Q: The target is a sulfotransferase family protein from Rhodobacterales: MNTERESAILAIGENDTLGPRTYVVIGVMRGGTSMVAGVLRGMGLDLGPQVSEQNHESPLFTRQYSREEMRETLVQYNATHDVWGWKFPHAADYLKDIWDDIVNPHLICVFRDPAANARGLQRWGSQNDGLKATNASLQRQQKNLGLARELACPTLFVSYEKAERHKRQFVRELAAWTGLKADFKAFDFDGFMAAESYKNVADFRKS

The starting design is a 72-residue minibinder: ETELEKIVTPDLRKFFKPLDAGDIKKAKELVEEYVEKYEKSVEGTEESLLIFEVVADLEEKIEIKEELMAKQ

Modelled complex:
């Protein structure tokens, strides 16, 4: 049962659920983008070449590669895939530079409570300064919002906390927005979203 | 693409070789070198946020690799 108060999503613009389309998941480090990406993969979405099973990132869309190299990957993947995407929290740093090469782009922007995000970042010793961590969270989330406004593409805003609290409603709403299928008999979405460590989607498939 | 981003990309490529080989000690040493290398040049600037975020990304990759190795 879905209610507006329990919804973790805000849909902006008119999204496509039928044609070729590309989903880019952005957010903050330790901000729940891996949970959202893993849920999408549980629905059958391809998240790009060489995707890591733990954080659901294709390394080819991270800071390891130049914009030119990313365009080469886009050309190859566009030629062989109608519906796909990738996840990298900081993709807003490069998306404008490669935008014209993305087929029918759709943005999924994950927001998280900046205090909770900062605590998550502090588990890494080099990220121990709470004021710096909180500032990084706020500035990244503002940058992501600014990008969504500037690109004016179909966009889904996601509240990490509400998605985690209202897991089944979030999965159903994400499936409806993307046009993907949420088969609760085939994939343990509740277990995947509740797990505390990095998680392989294969471990949550039901036979 | 900022001048700092152009300098950082080659360093990131050097990081992944030892990480992929499971040399956690070397990967951590490289992160420390990158912090030291860039800290003074970006102090008090908007680019200090970029370095913070790059280091967070590398630390996540180390954490993932450590967790995978511990499960073997």
């Amino acid at each position: 049962m879905n209610t507006e108060r329990e919804s973790a999503i805000l849909a902006i613009g008119e999204n496509d659920t039928l044609g070729p389309r590309t989903y880019v998941v952005i957010g903050v480090m330790r901000g729940g983008t891996s949970m959202v990406a893993g849920v999408l993969r549980g629905m059958g979405l391809d998240l790009g070449p060489q995707v890591s099973e733990q954080n659901h990132e294709s390394p080819l869309f991270t800071r390891q590669y130049s914009r030119e190299e990313m365009r080469e990957t886009l050309v190859q993947y566009n030629a062989t895939h109608d519906v796909w995407g990738w996840k990298f929290p900081h993709a807003a740093d490069y998306l404008k530079d490669i935008w014209d090469d993305i087929v029918n782009p759709h943005l999924i922007c994950v927001f998280r409570d900046p205090a909770a995000n900062a605590r998550g970042l502090q588990r890494w010793g080099s990220q121990n300064d709470g004021l710096k961590a909180t500032n990084a969270s706020l500035q990244r989330q503002q940058k992501n919002l600014g990008l969504a406004r500037e690109l004016a593409c179909p966009t889904l805003f996601v509240s990490y906390e509400k998605a985690e609290r209202h897991k089944r409603q979030f999965v159903r709403e994400l499936a409806a927005w993307t046009g993907l299928k949420a088969d609760f008999k085939a994939f343990d979405f509740d277990g995947f979203m509740a797990a505390e460590s990095y998680k392989n989607v294969a471990d949550f498939r039901k036979s | 693409e900022t001048e700092l981003e152009k300098i950082v990309t080659p360093d990131l490529r050097k990081f992944f070789k030892p990480l992929d080989a499971g040399d956690i000690k070397k990967a951590k040493e490289l992160v420390e070198e990158y912090v030291e290398k860039y800290e003074k040049s970006v102090e008090g600037t908007e680019e200090s946020l970029l370095i913070f975020e790059v280091v967070a990304d590398l630390e996540e990759k180390i954490e993932i690799k450590e967790e995978l190795m511990a499960k073997q």

How does it sit?

A: Every structure and outcome here is computed, so experiments might show something different. The binder's helix 3 makes most of the interface. Its Phe52 nestles among the target's Leu121, Ala133 and Ala136, its Glu53 pairs with target Arg63 and Arg140, and its Glu59, Glu60 and Glu63 gather around target Trp124. Helix 1 lies along the target loop containing Gln64.

Q: Is T9I with L68V a predicted upgrade over the starting design?

A: No, it's a downgrade. In helix 1, Ile9 only grazes the target's Arg63 and Gln64, as threonine does. In helix 3, Val68 keeps leucine's contact with target Gln54. Binder Glu63 loses its hydrogen bond to target Trp124, but the contacts at the replaced positions don't explain the decline.

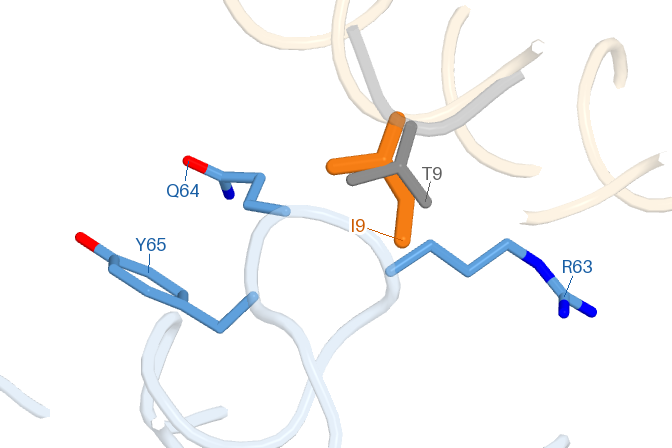
T9I beside the target's Arg63, Gln64 and Tyr65, with the old side chain gray, the new one orange and target residues blue. The close-ups each come from a single predicted structure, whose polar contacts are dashed; a bond that most other predictions lack is treated as absent in the text.

Q: Does E1K with E59A reduce the binder's predicted affinity?

A: Yes, it seems to decrease. Lysine at the binder's N-terminus gives up Glu1's salt bridge to target Arg67. Ala59 touches target Arg123 but loses glutamate's contact with Trp124 and hydrogen bonds to Ser126 and Gln127. Either the charge reversal or the shorter side chain could be responsible.

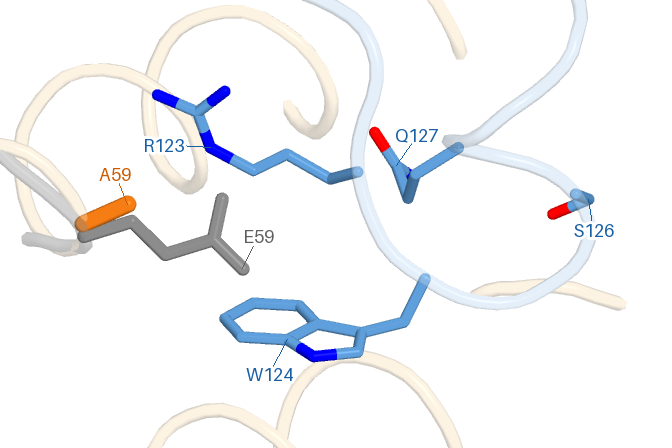
E59A with the target's Arg123, Trp124, Ser126 and Gln127.

Q: Gain, loss or no change from E63D with E67R?

A: No change is predicted. Late in helix 3, the shorter Asp63 keeps a hydrogen bond to target Tyr198 but loses the salt bridges to Arg30 and Arg123. Binder Arg67 trades a hydrogen bond to target Ser197 for contact with Tyr198, close to the like-charged Arg123. Binder Glu60 takes over the pairing with target Arg30, which may compensate.

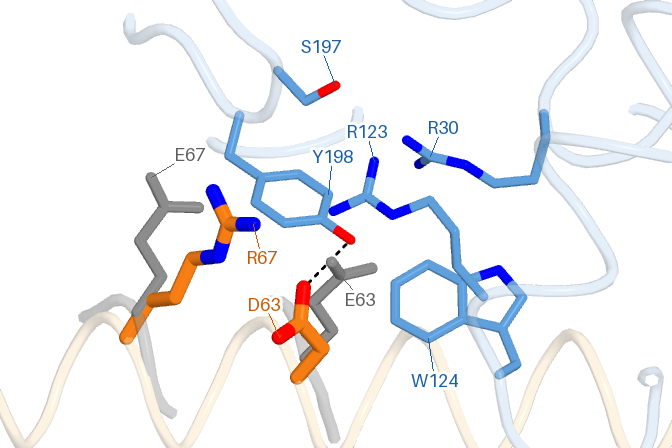
E63D and E67R with the target's Arg30, Arg123, Trp124, Ser197 and Tyr198.

Q: Does E59I with I64E weaken or strengthen binding?

A: It's predicted to weaken it. Ile59 rests against the target's Arg123 and Trp124, without glutamate's hydrogen bonds. Binder Glu64 hydrogen-bonds to target Asn55 but loses isoleucine's contact with Gln54. A charge may be costly where a nonpolar side chain fits against Asn55 and Tyr198, though this mutant can't separate the replacements.

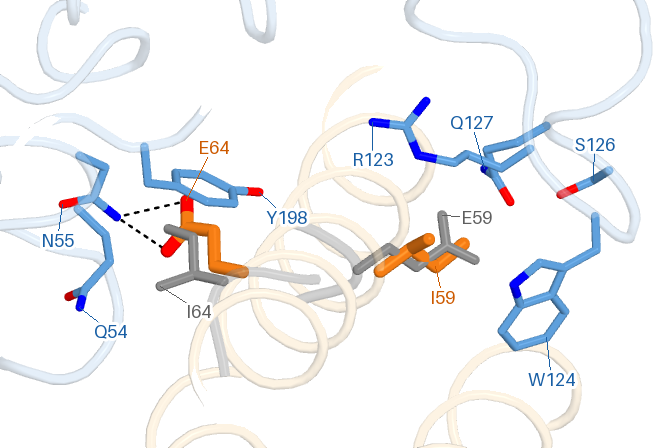
I64E and E59I with the target's Gln54, Asn55, Arg123, Trp124, Ser126 and Tyr198.

Q: Does L12V with E53D compromise binding relative to the running best?

A: No, it's a predicted improvement, and both replacements carry forward. In helix 1, Val12 adds target Gln64 to leucine's contact with Arg63. Asp53 keeps the contact with target His90 and the salt bridge to Arg140, and no longer sits near the like-charged Asp93. It gives up target Arg63, which pairs with binder Asp57 instead. The shorter acid may sort these charges better, though valine could also contribute.

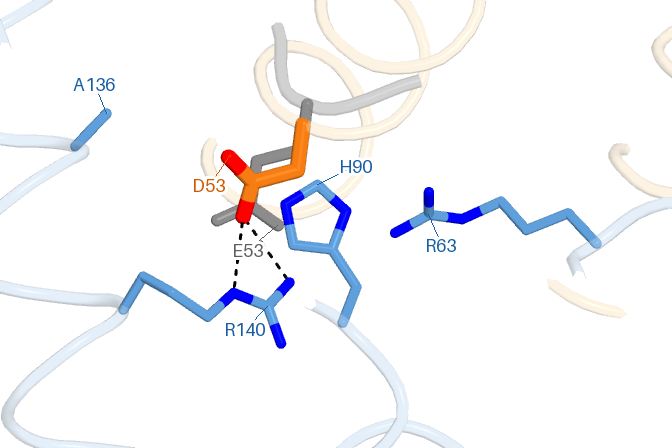
E53D with the target's Arg63, His90, Ala136 and Arg140.

Q: Is E59I with E67H an upgrade for predicted binding?

A: No, it's a sideways move, so the running best stays. Ile59 loses a hydrogen bond to target Ser126 but lies against Arg123 and Trp124, while His67 touches target Tyr198 as glutamate does. Isoleucine's apparent acceptability here casts suspicion on I64E in the earlier pairing.

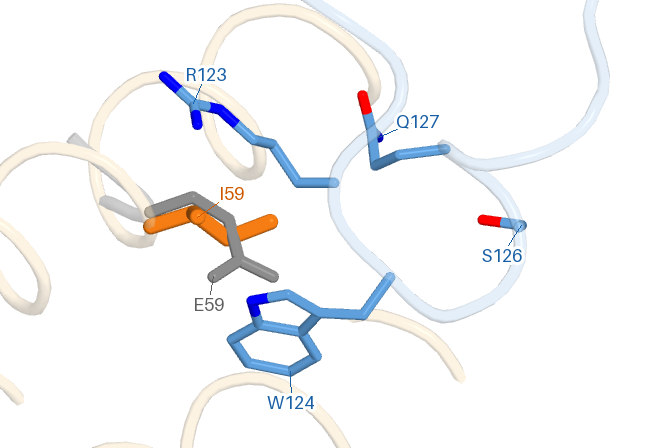
E59I with the target's Arg123, Trp124, Ser126 and Gln127.

Q: Does A56Q with E59L reduce affinity?

A: No, predicted affinity seems steady. In the middle of helix 3, Gln56 keeps alanine's contact with target Met29, leaves Trp124, and hydrogen-bonds to Gln127 and the Leu121 backbone. Leu59 gives up the bond to target Ser126 and leans on Arg123 and Trp124. The new hydrogen bonds may only repay the cost of taking glutamine out of water.

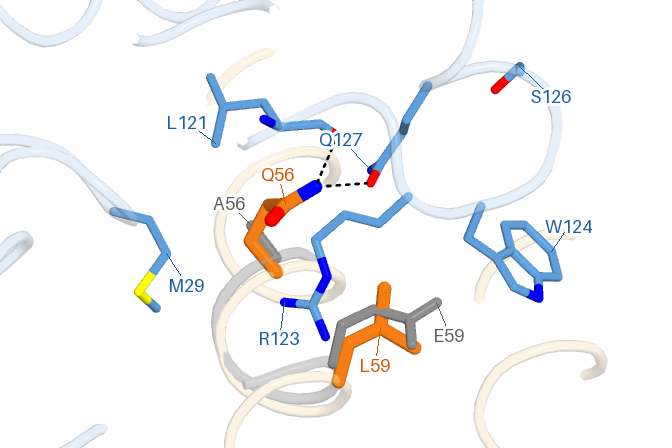
A56Q and E59L with the target's Met29, Leu121, Arg123, Trp124, Ser126 and Gln127.

Q: Gain, loss or no change from D53L with A56K?

A: A large predicted loss. Leu53 still touches the target's His90 and Arg140 but cannot form aspartate's salt bridge. Lys56 hydrogen-bonds to the target's Gln122 backbone, yet brings a positive charge against nonpolar Met29 and Leu121. Both the missing acid and the added base are plausible causes.

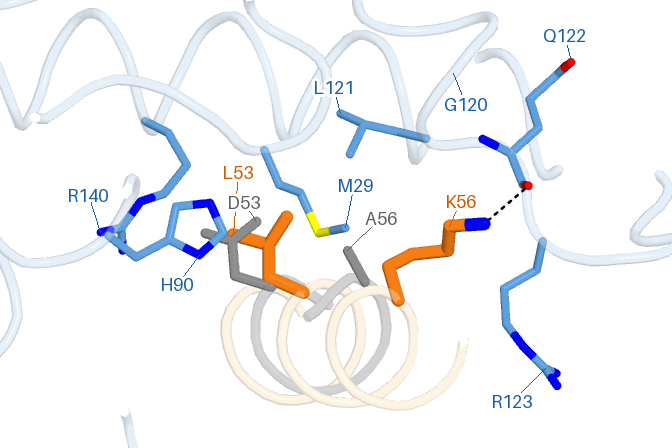
A56K and D53L with the target's Met29, His90, Leu121, Gln122 and Arg140.

Q: Does V55M with E67V weaken or strengthen binding?

A: Neither; it's predicted to hold steady. Met55, like valine, only brushes the target's Ser126 and Gln127, and Val67 maintains the contact with target Tyr198. Binder Glu39, in helix 2, loses a salt bridge to target Lys132 without evident cost. Both replaced positions appear forgiving.

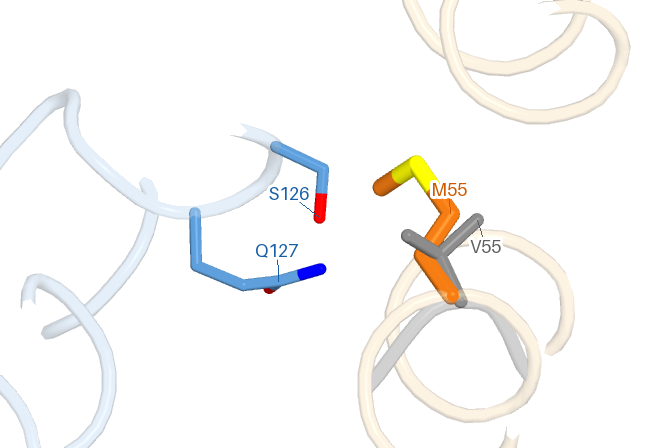
V55M with the target's Ser126 and Gln127.

Q: Does F16Y with F52M compromise binding?

A: No, it matches the running best in the predictions. In helix 1, Tyr16 keeps a ring against target Gln64. Met52 makes only glancing contact with the target's Leu121, Trp124 and Ala136, whereas phenylalanine fits closely from Leu121 across to Ala136. The contacts don't explain why that loss is tolerated.

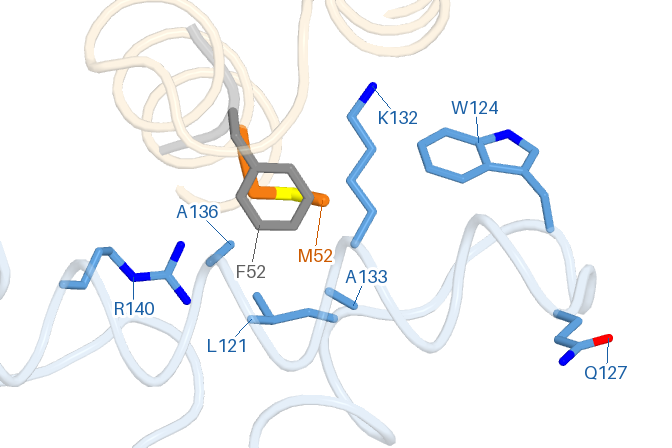
F52M with the target's Leu121, Trp124, Gln127, Lys132, Ala133 and Ala136.

Q: Is F16S with E59I an upgrade?

A: No, it's a large predicted downgrade. Ser16 hydrogen-bonds to target Gln64 but lacks the ring that lies against it. Ile59 again meets target Arg123 and Trp124, and binder Asp57 loses target Arg63 and Phe88. Since E59I is tolerated alongside E67H, the missing ring is the likelier cause.

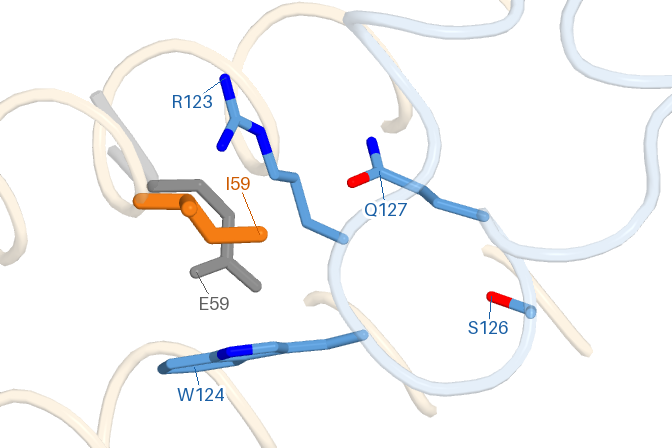
E59I with the target's Arg123, Trp124, Ser126 and Gln127.

Q: Does I7K with F16H reduce affinity?

A: No, predicted affinity seems to increase, and this mutant becomes the running best. His16 both rests against target Gln64 and hydrogen-bonds to it, combining what phenylalanine and serine offer separately. That is an appealing explanation, but not a proven one. Helix 1 position 7 has no lasting target contact as isoleucine or lysine, yet could act indirectly.

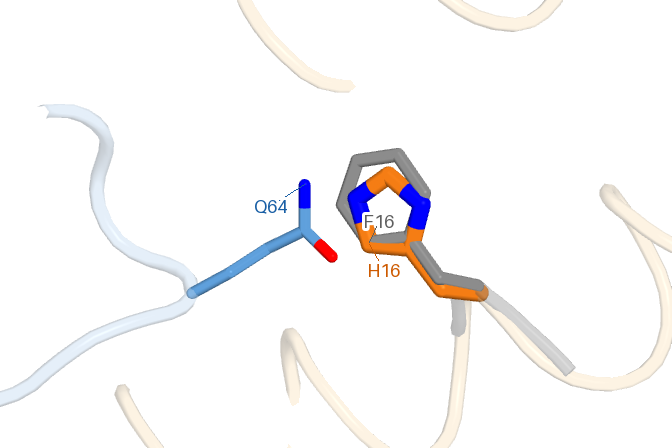
F16H with the target's Gln64.

Q: Gain, loss or no change from F52I with D53K?

A: A large predicted loss. The mutant has no reliably modelled placement on the target, so its contacts can't be read. Isoleucine removes the ring beside target Leu121 and Ala136, and lysine reverses the charge that pairs with target Arg140. Repulsion is a reasonable suspect, especially as position 52 tolerates methionine, but branched isoleucine may also fit poorly.

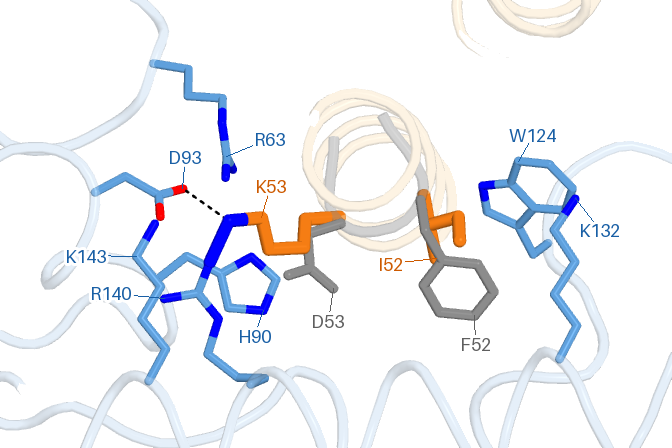
D53K and F52I with the target's Arg63, His90, Asp93, Trp124, Lys132 and Arg140.

Q: Does P10A with E59L weaken or strengthen binding?

A: Neither; predicted binding is steady. Position 10 in helix 1 stays clear of the target with either residue. Leu59 again exchanges the hydrogen bond to target Ser126 for contact with Arg123, while keeping Trp124. Covering that tryptophan may matter more than the hydrogen bond.

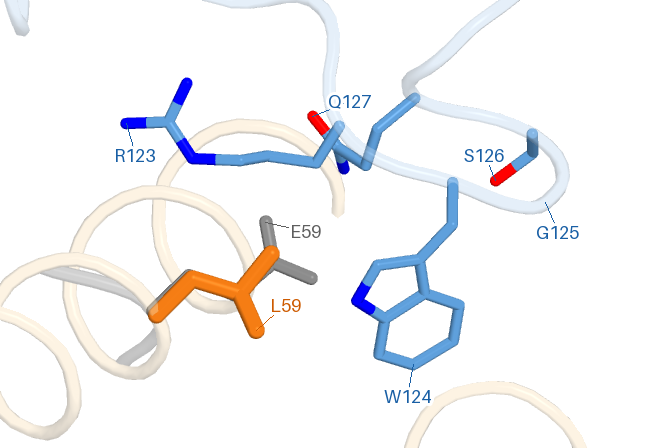
E59L with the target's Arg123, Trp124, Gly125, Ser126 and Gln127.

Q: Does S41P with A56Q compromise binding?

A: No, it's predicted to match the running best. Position 41 in helix 2 has no stable target contact before or after, though nearby binder Gly44 and Thr45 gain backbone hydrogen bonds to target Gln139, and binder Glu46 pairs with target Lys143. Gln56 touches target Met29 and Leu121, leaving Trp124. The added contacts bring no net benefit.

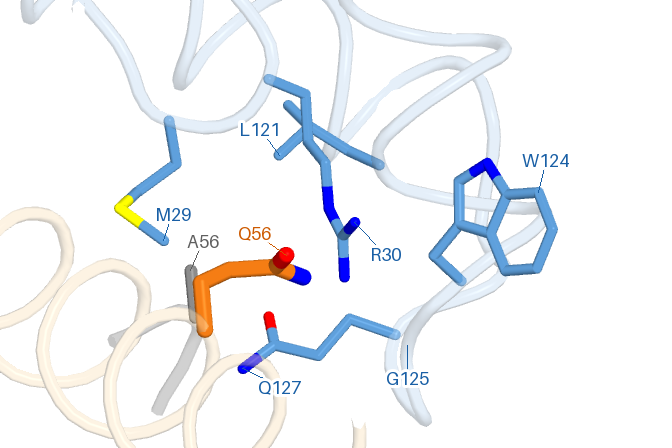
A56Q with the target's Met29, Arg30, Leu121, Trp124 and Gln127.

Q: Which design comes out best overall?

A: The one carrying I7K, L12V, F16H and E53D. It is predicted to bind better than the start, with a confidently modelled interface.

Its sequence is: ETELEKKVTPDVRKFHKPLDAGDIKKAKELVEEYVEKYEKSVEGTEESLLIFDVVADLEEKIEIKEELMAKQ

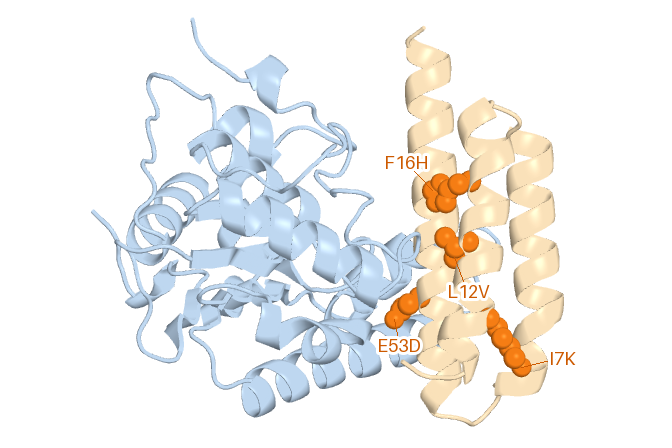
The final complex, with the target pale blue, the binder pale orange and side chains that differ from the start as orange spheres.

Q: What does this target want from a binder?

A: The replacements come in pairs, so individual preferences are inferences. On helix 3, the predictions favor an acid at 53 facing target Arg140, with aspartate in the best design. They favor nonpolar Ile64 against target Gln54, Asn55 and Tyr198, and alanine or neutral glutamine at 56 beside target Met29. Phe52 makes broad contact around target Leu121 and Ala136, though methionine is tolerated. Position 59 accepts glutamate, leucine or isoleucine against target Trp124, with binder Glu60 and Glu63 supplying polar contacts nearby, while 55 and 67 are permissive.

On helix 1, they favor a ring at 16 against target Gln64, particularly histidine, which can also hydrogen-bond, with Val12 alongside. The replacements to avoid first are those in the steepest predicted losses: leucine or lysine at 53, lysine at 56, isoleucine at 52 and serine at 16. Glutamate at 64, alanine at 59, lysine at 1 and the T9I and L68V pair also look unfavorable.